# Fitting a nanobody to the mercuric resistance operon regulatory protein

The surface covered by our nanobody was a mostly helical face of the mercuric resistance operon regulatory protein, where hydrophobic side chains lay among lysines and arginines, beside a short loop. Nothing here was measured experimentally; the structures and binding effects are all computational predictions.

The target sequence: MTIREVARLFGVSTRTIRYYEELGLVCPERSDGNVRLFGARDLAKLKLIFRGKRFGFSLDEIKEMVLLFDLDRSGRRQLKRTVEYGRQRMAEIDEKIAELEEMKREMNGLLQEFEQKLREKG

The starting nanobody: QVQLQESGGGLVQAGGSLRLSCAASGTILSLNPTGWYRQAPGKERELVAGIGFYGNTNYADSVKGRFTISRDNAKNTVYLQMNSLKPEDTAVYYCAVVDFSDGGDLTAYLYWGQGTQVTVSS

Computed backbone of the complex, before any changes:
């Protein structure tokens, strides 16, 4: 799979894919024409990277998950570390949900107050 | 097991519109890069549209401004809205998803549907 095809399928630019190559997180093979060819392990690494970004993991956390992926072919160390980070991220998400729920309650109170003021001025 | 089922193809006059659908099972489309390929008789498959983890999209130049990829996460379904159709758009259209293999070797592959025929008459 070429870099243009990978970028399109993942909904990103080729510059984004090259960035992760420069960081050493993916290392596609090169064809005779010096064209990057992404294999099955490269696709798996890219999924880990973009899934991590989707869920708000830091670049350092993503790097660690990718490195464990390479070091432990069983996937046990990568999975264990992912669960640890995932639990922390879930707690952060719960905190954000509580903040948004509070904001919604506050706005509803303000809207009720303003609607009452509109009726008084009519 | 990843299963993808395309629908919505048919015969349409040039300038017309079609909406393709792809229902998925064995994979979660909101967590996996997804796209639409097409293959005209005697030609190689071409990736025409992709949608990534954030819902960000990328299109082949030949379809930009005419085709729109979208995803309904609740229905686990991806769509391709095709407007201003041309005879050159005649092809079999395939839904495809990148997902991890079941093999436990930490690889990912591109999985394909059966395809749906689109024929644009002049």
């Amino acid at each position: 799979m070429t870099i243009r095809e990978v970028a399109r399928l993942f909904g990103v630019s080729t510059r984004t894919i090259r960035y992760y190559e420069e960081l050493g997180l993916v290392c596609p093979e090169r064809s005779d024409g010096n064209v990057r060819l992404f294999g099955a392990r490269d696709l798996a690494k890219l999924k880990l990277i973009f899934r991590g970004k989707r869920f708000g993991f830091s670049l350092d956390e993503i790097k660690e998950m990718v490195l464990l992926f390479d070091l432990d072919r069983s996937g046990r160390r990568q999975l264990k570390r992912t669960v640890e980070y995932g639990r922390q991220r879930m707690a952060e998400i719960d905190e954000k949900i509580a903040e948004l729920e509070e904001m919604k309650r506050e706005m509803n109170g303000l809207l009720q107050e303003f609607e009452q003021k509109l009726r008084e001025k009519g | 097991q990843v299963q993808l089922q395309e629908s919505g193809g048919g015969l349409v006059q040039a300038g017309g519109s079609l909406r393709l659908s792809c229902a998925a099972s064995g994979t979660i489309l909101s967590l996996n890069p997804t796209g639409w390929y097409r293959q005209a008789p005697g030609k190689e498959r071409e990736l025409v549209a992709g949608i990534g983890f954030y819902g960000n999209t990328n299109y082949a130049d030949s379809v930009k401004g005419r085709f729109t990829i979208s995803r309904d996460n609740a229905k686990n379904t991806v769509y391709l809205q095709m407007n201003s159709l041309k005879p050159e758009d005649t092809a079999v259209y395939y839904c495809a998803v990148v997902d991890f293999s079941d093999g436990g070797d930490l690889t990912a592959y591109l999985y394909w549907g059966q395809g749906t025929q689109v024929t644009v008459s002049s």

We number each chain sequentially, without an antibody numbering scheme. At the start, CDR1 lay against target L9, F10, K47 and F55, while CDR2 stretched from the target's G11 loop to its R54. CDR3 covered the target helix from A40 to L48, and framework residues met target E5, R8 and L9. Each trial mutated the best design so far, which we'll call the parent sequence.

## 1. D105Q and A108L

Against the parent sequence, the D105Q/A108L variant lost heavily on predicted affinity. In CDR3, A108 had nestled against target L43 and A44, its backbone hydrogen-bonded to that of target A40. Leucine may have been too bulky there, but the variant could not be placed reliably, and D105Q may have contributed.

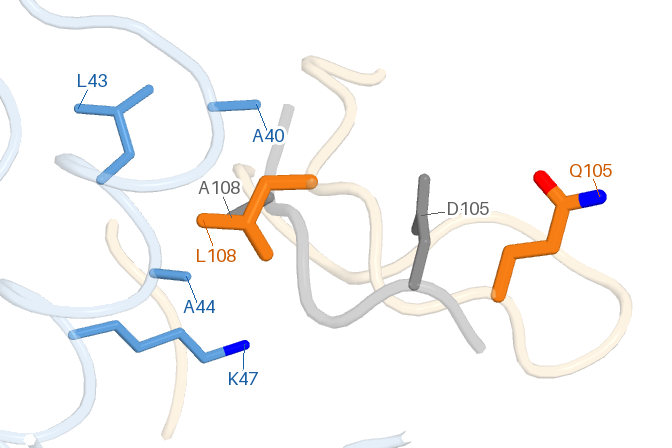
A108L and D105Q, with old side chains in gray, new ones in orange, and target A40, L43, A44 and K47 in blue. Only one of the repeated predictions is pictured each time, with dashes for its possible hydrogen bonds; only those that persist from model to model count as bonds in the text.

## 2. P33Y and G52L

With P33Y and G52L in place, the binder was predicted to fall far short of the parent sequence. P33 in CDR1 had rested on target L9 and F10, which G52 in CDR2 just grazed. No dependable binding geometry emerged, perhaps because two larger side chains crowded one patch.

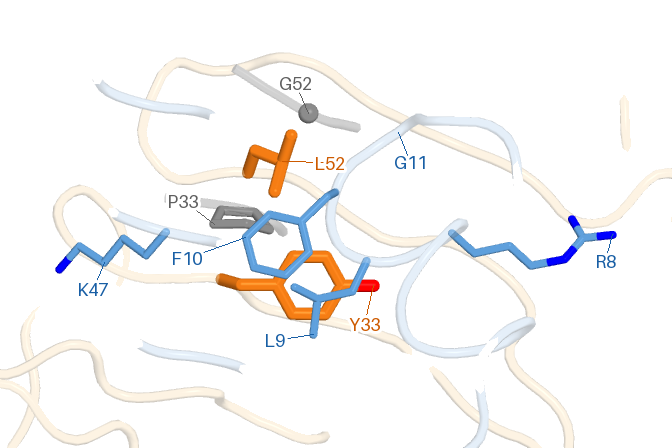
P33Y and G52L beside target R8, L9, F10, G11 and K47.

## 3. P33E and D105E

The computed binding outcome for P33E and D105E, relative to the parent sequence, was a gain. Binder E33 kept the contacts with target L9 and F10 and added a salt bridge to target K47. In CDR3, position 105 exchanged a backbone hydrogen bond to target R41 for salt bridges with target R41 and R73. Glutamate's charge and reach plausibly suited these basic neighbours, though neither mutation was tested alone. Both were carried forward.

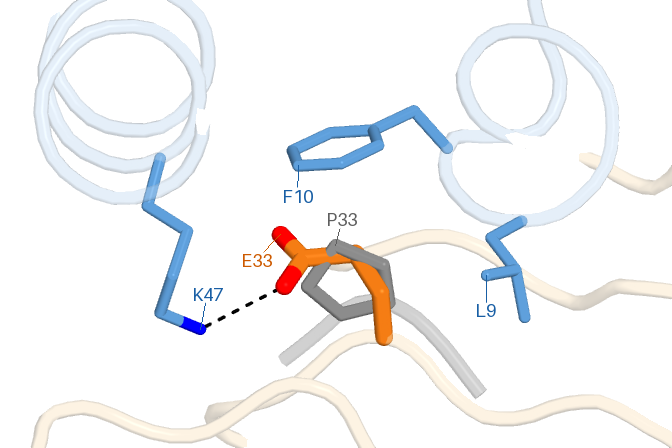
P33E with target L9, F10 and K47.

## 4. G52R and A108Y

The G52R/A108Y variant lost to the parent sequence by a wide margin in modelled affinity. It had no trustworthy pose, so we can only infer crowding: arginine replaced a glycine beside target L9 through G11, and tyrosine replaced an alanine pressed against target L43 and A44.

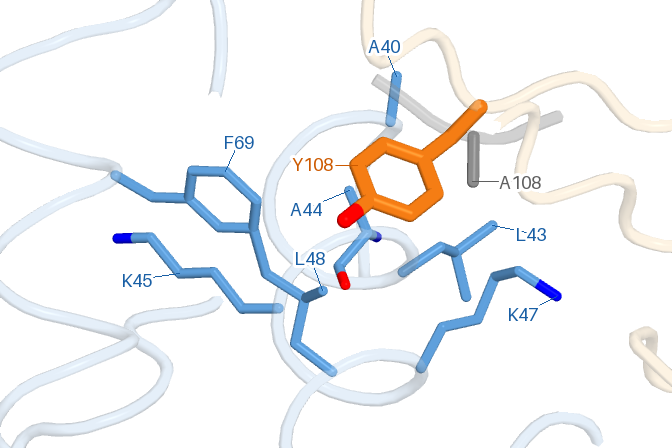
A108Y laid onto the earlier design's pose, near target A40, L43, A44 and K47.

## 5. E105L and Y109E

Carrying E105L and Y109E, the binder was expected to underperform the parent sequence badly. Leucine could not reproduce the salt bridges from binder E105 to target R41 and R73, and Y109E removed a CDR3 ring that had leaned on target A40. Without a reliable structure, the cause stayed open.

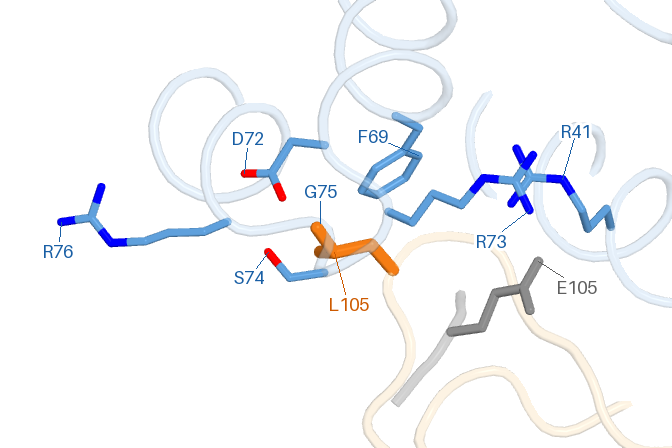
E105L laid onto the earlier design's pose, near target R41, F69 and R73.

## 6. E33A, F53P and Y54I

For E33A, F53P and Y54I, the predicted result was a binding gain over the parent sequence. Binder A33 gave up the salt bridge to target K47 but still touched target L9 and F10. In CDR2, two aromatics gathered around target R54 gave way to P53, against target F50 and R54, and I54, against target K53. The backbones of binder S30 and L31 gained hydrogen bonds to target R54 and K47, respectively. Smaller side chains may have let both loops settle better. All three mutations were kept.

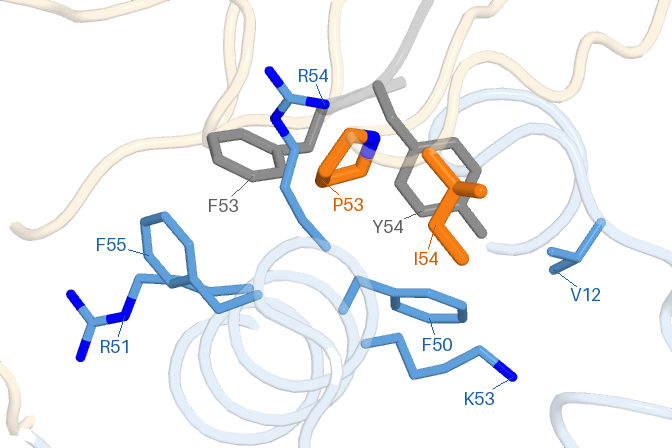
F53P and Y54I among target F50, R51, K53, R54 and F55.

## 7. A33V, P53F and D99K

Against the parent sequence, the A33V/P53F/D99K variant lost a great deal of predicted affinity. Binder V33 still met target L9 and F10, and binder F53 found target F10, K47 and F50. However, D99K erased a CDR3 salt bridge to target K47, and the new CDR1 backbone bonds vanished. Reversing a charge beside a lysine was a plausible culprit, though not an isolated one.

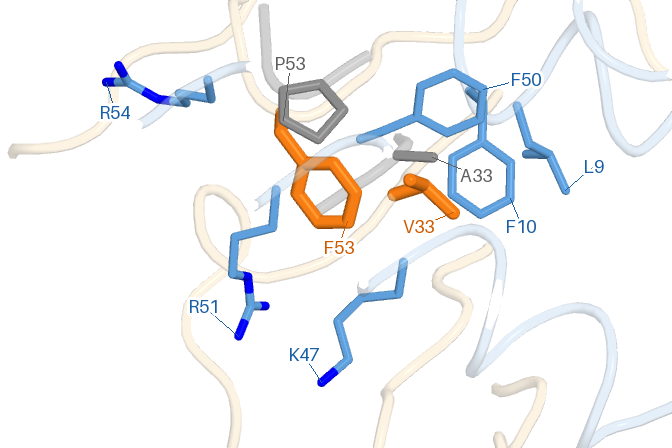
P53F and A33V with target L9, F10, K47 and F50.

## 8. G52W and F100E

With G52W and F100E, modelled binding fell far below that of the parent sequence. F100 in CDR3 had lain across target A44, K47 and L48, a largely nonpolar contact that glutamate would mimic poorly. Tryptophan probably also overfilled the glycine's site, although no convincing complex was available to check.

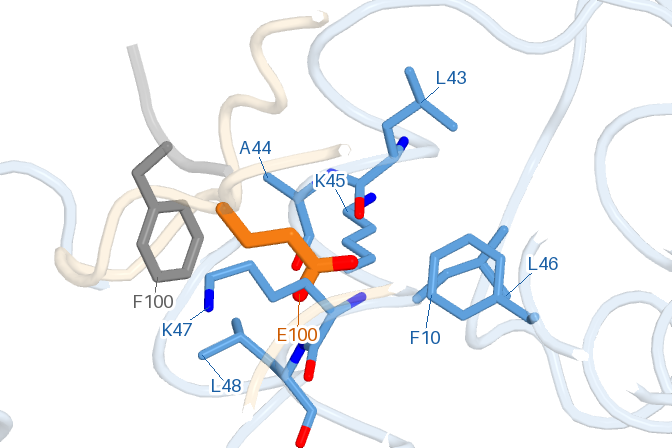
F100E laid onto the earlier design's pose, near target A44, K47 and L48.

## 9. I54Y and Y109R

The predicted binding outcome for I54Y and Y109R, compared with the parent sequence, was a large loss. Binder position 54 moved from target K53 to target F50, R51 and R54, while position 109 left target A40 and found no lasting partner. CDR1 lost hydrogen bonds to target R54 and K47, suggesting that the disturbance spread between loops.

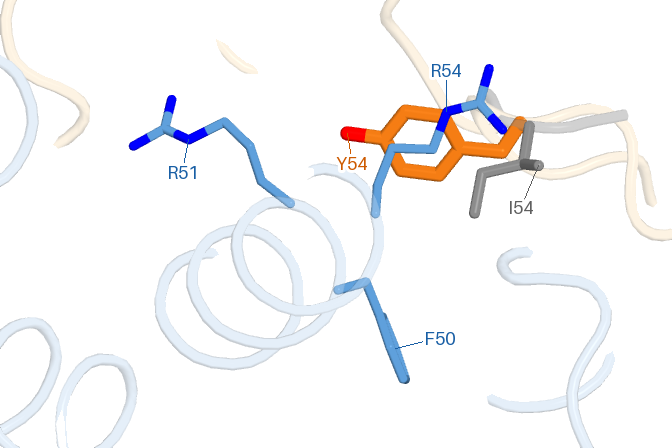
I54Y with target F50, R51 and R54, the old binder laid onto the new pose.

## 10. N56T and Y109R

The N56T/Y109R variant beat the parent sequence on computed affinity. In CDR2, N56 had only brushed the target loop, whereas T56 hydrogen-bonded to the backbone of target G11. Binder G52 also gained a backbone-to-backbone bond with target F10, so a snugger loop may have helped. Binder R109 again had no stable contact, and its presence here pointed to I54Y as the likelier problem in trial 9. N56T and Y109R joined the parent sequence.

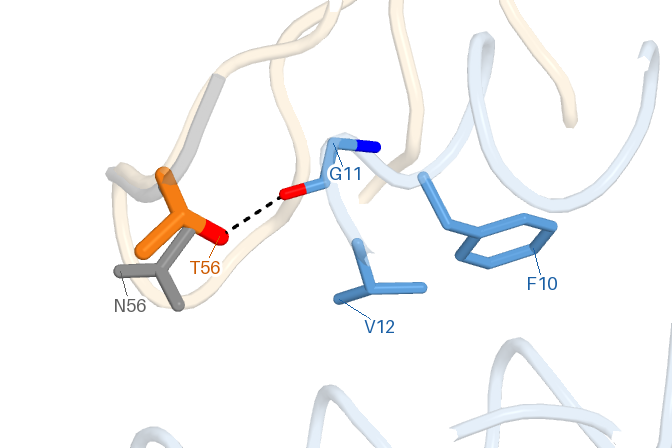
N56T beside target F10, G11 and V12.

## 11. T34V, G50S and N58K

With T34V, G50S and N58K in place, the binder was predicted to trail the parent sequence by far. N58 in CDR2 had touched target R8 and G11 and hydrogen-bonded to the backbone of target V12; binder T34 and G50 had merely skimmed target L9. Lysine may have been repelled by the arginine, but the pose was too uncertain to tell.

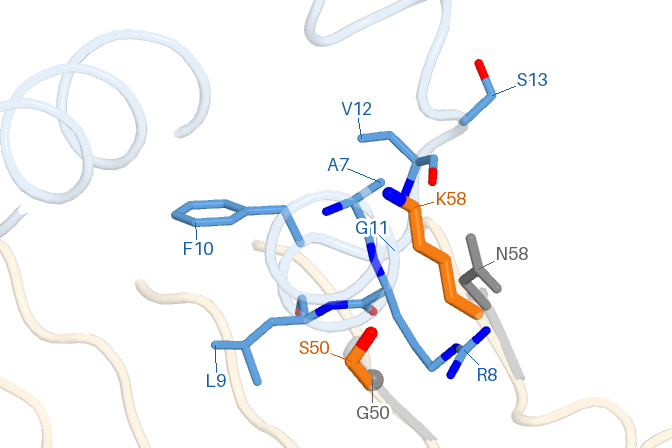
N58K and G50S laid onto the earlier design's pose, near target R8, L9, G11 and V12.

## 12. T56Q and D99E

For T56Q and D99E, the computed result was a steep loss of binding relative to the parent sequence. Both mutations preserved polarity or charge while lengthening the side chain. No reliable pose emerged, but perhaps the bonds from binder T56 to target G11 and binder D99 to target K47 depended on a short reach.

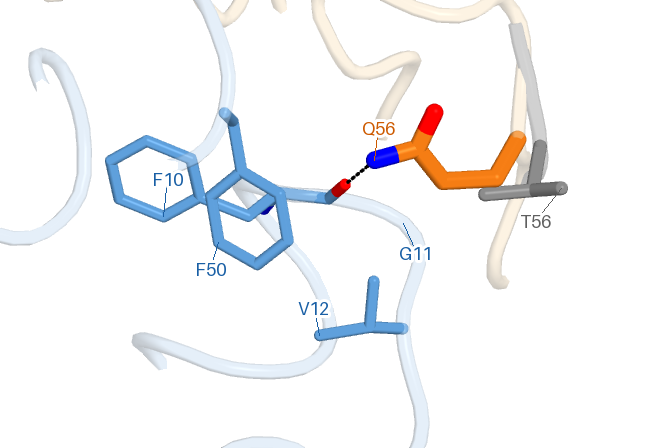
T56Q with target F10, G11, V12 and F50.

## 13. V98A, D99N and L106D

Against the parent sequence, the V98A/D99N/L106D variant lost on predicted affinity. Within CDR3, V98A trimmed already faint contacts, D99N removed the salt bridge to target K47, and L106D abandoned the packing against target F69 and R73. A new salt bridge from binder D102 to target R51 apparently did not compensate.

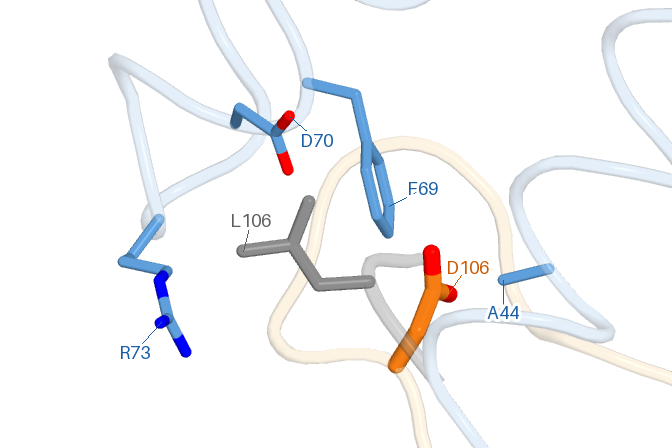
L106D with target A44, F69, D70 and R73.

## 14. L31I and I51S

With L31I and I51S, the binder was expected to bind far more weakly than the parent sequence. L31 in CDR1 had rested against target R51 and F55, whereas isoleucine scarcely reached target R54, so side-chain branching may have mattered. Position 51 in CDR2 kept its marginal contacts, though serine could have weakened the nanobody's own packing.

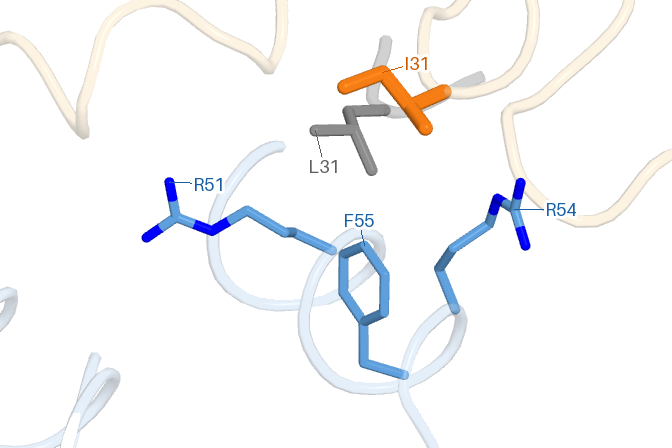
L31I beside target R51, R54 and F55.

## 15. T56N and E105S

The predicted binding outcome for T56N and E105S was a wash, and the parent sequence stayed. Binder E105 had by now lost its salt bridges and only grazed target A44, F69 and Q78, as did serine. The hydrogen bonds from binder positions 56 and 52 to target G11 and F10 disappeared, cautioning us against crediting them alone for trial 10.

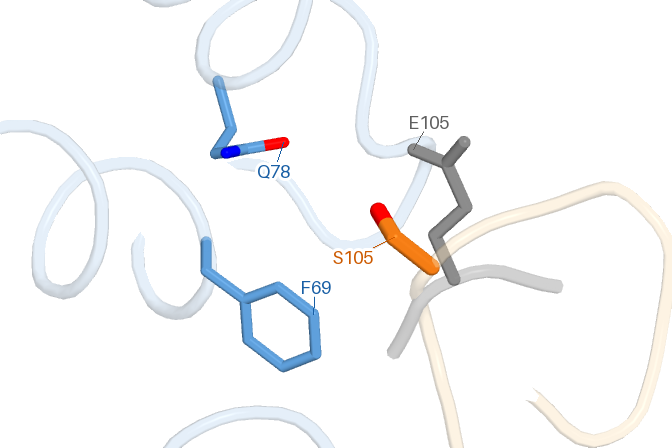
E105S near target F69 and Q78.

## 16. S30G and A33V

The S30G/A33V variant lost heavily to the parent sequence on modelled affinity. Binder S30 had held target R54 through its backbone, and binder A33 had sat on target L9 and F10. Glycine may have loosened CDR1, or valine's branching may have fitted poorly; there was no dependable structure to decide.

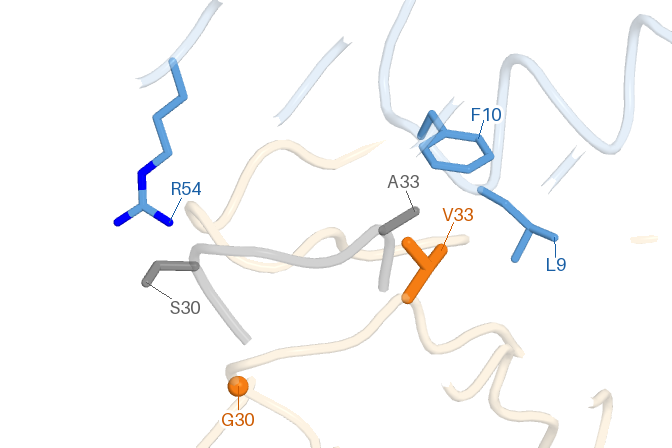
A33V and S30G with target L9, F10 and R54.

## What this target wants

The best design came from trial 10 and was predicted to bind far better than the start. It carried P33A, F53P, Y54I, N56T, D105E and Y109R, and its interface was modelled with confidence.

The final sequence: QVQLQESGGGLVQAGGSLRLSCAASGTILSLNATGWYRQAPGKERELVAGIGPIGTTNYADSVKGRFTISRDNAKNTVYLQMNSLKPEDTAVYYCAVVDFSDGGELTARLYWGQGTQVTVSS

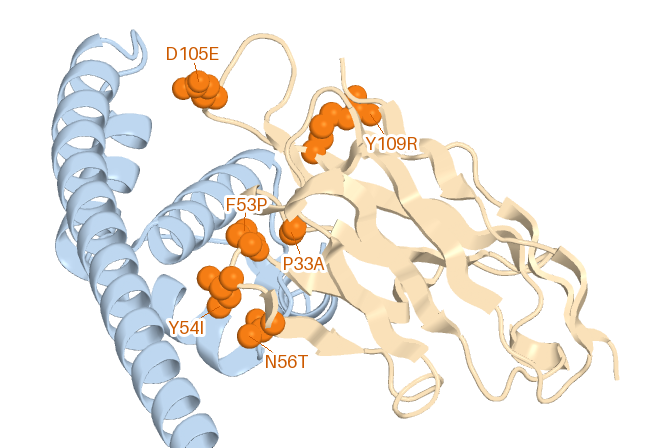
The whole final complex, with the target in pale blue, the binder in pale orange and side chains that differ from the start as orange spheres.

So what should we take away? The predictions favored small binder residues where the chains came close: A33 and G52 by target L9 and F10, and A108 against target L43 and A44. They favored nonpolar packing from binder L31 on target R51 and F55, binder P53 and I54 along target F50 to R54, binder F100 across target A44 to L48, and binder L106 on target F69.

Among polar contacts, they favored aspartate at binder position 99, facing target K47, and short neutral side chains at 56 and 58, along the target loop. Binder positions 105 and 109 appeared more forgiving.

Because mutations always came in groups, these preferences remain inferences. On that basis, the predictions argued against adding bulk at binder positions 52 and 108, putting beta-branched residues at 31 and 33, placing acids at 100 and 106, or replacing D99.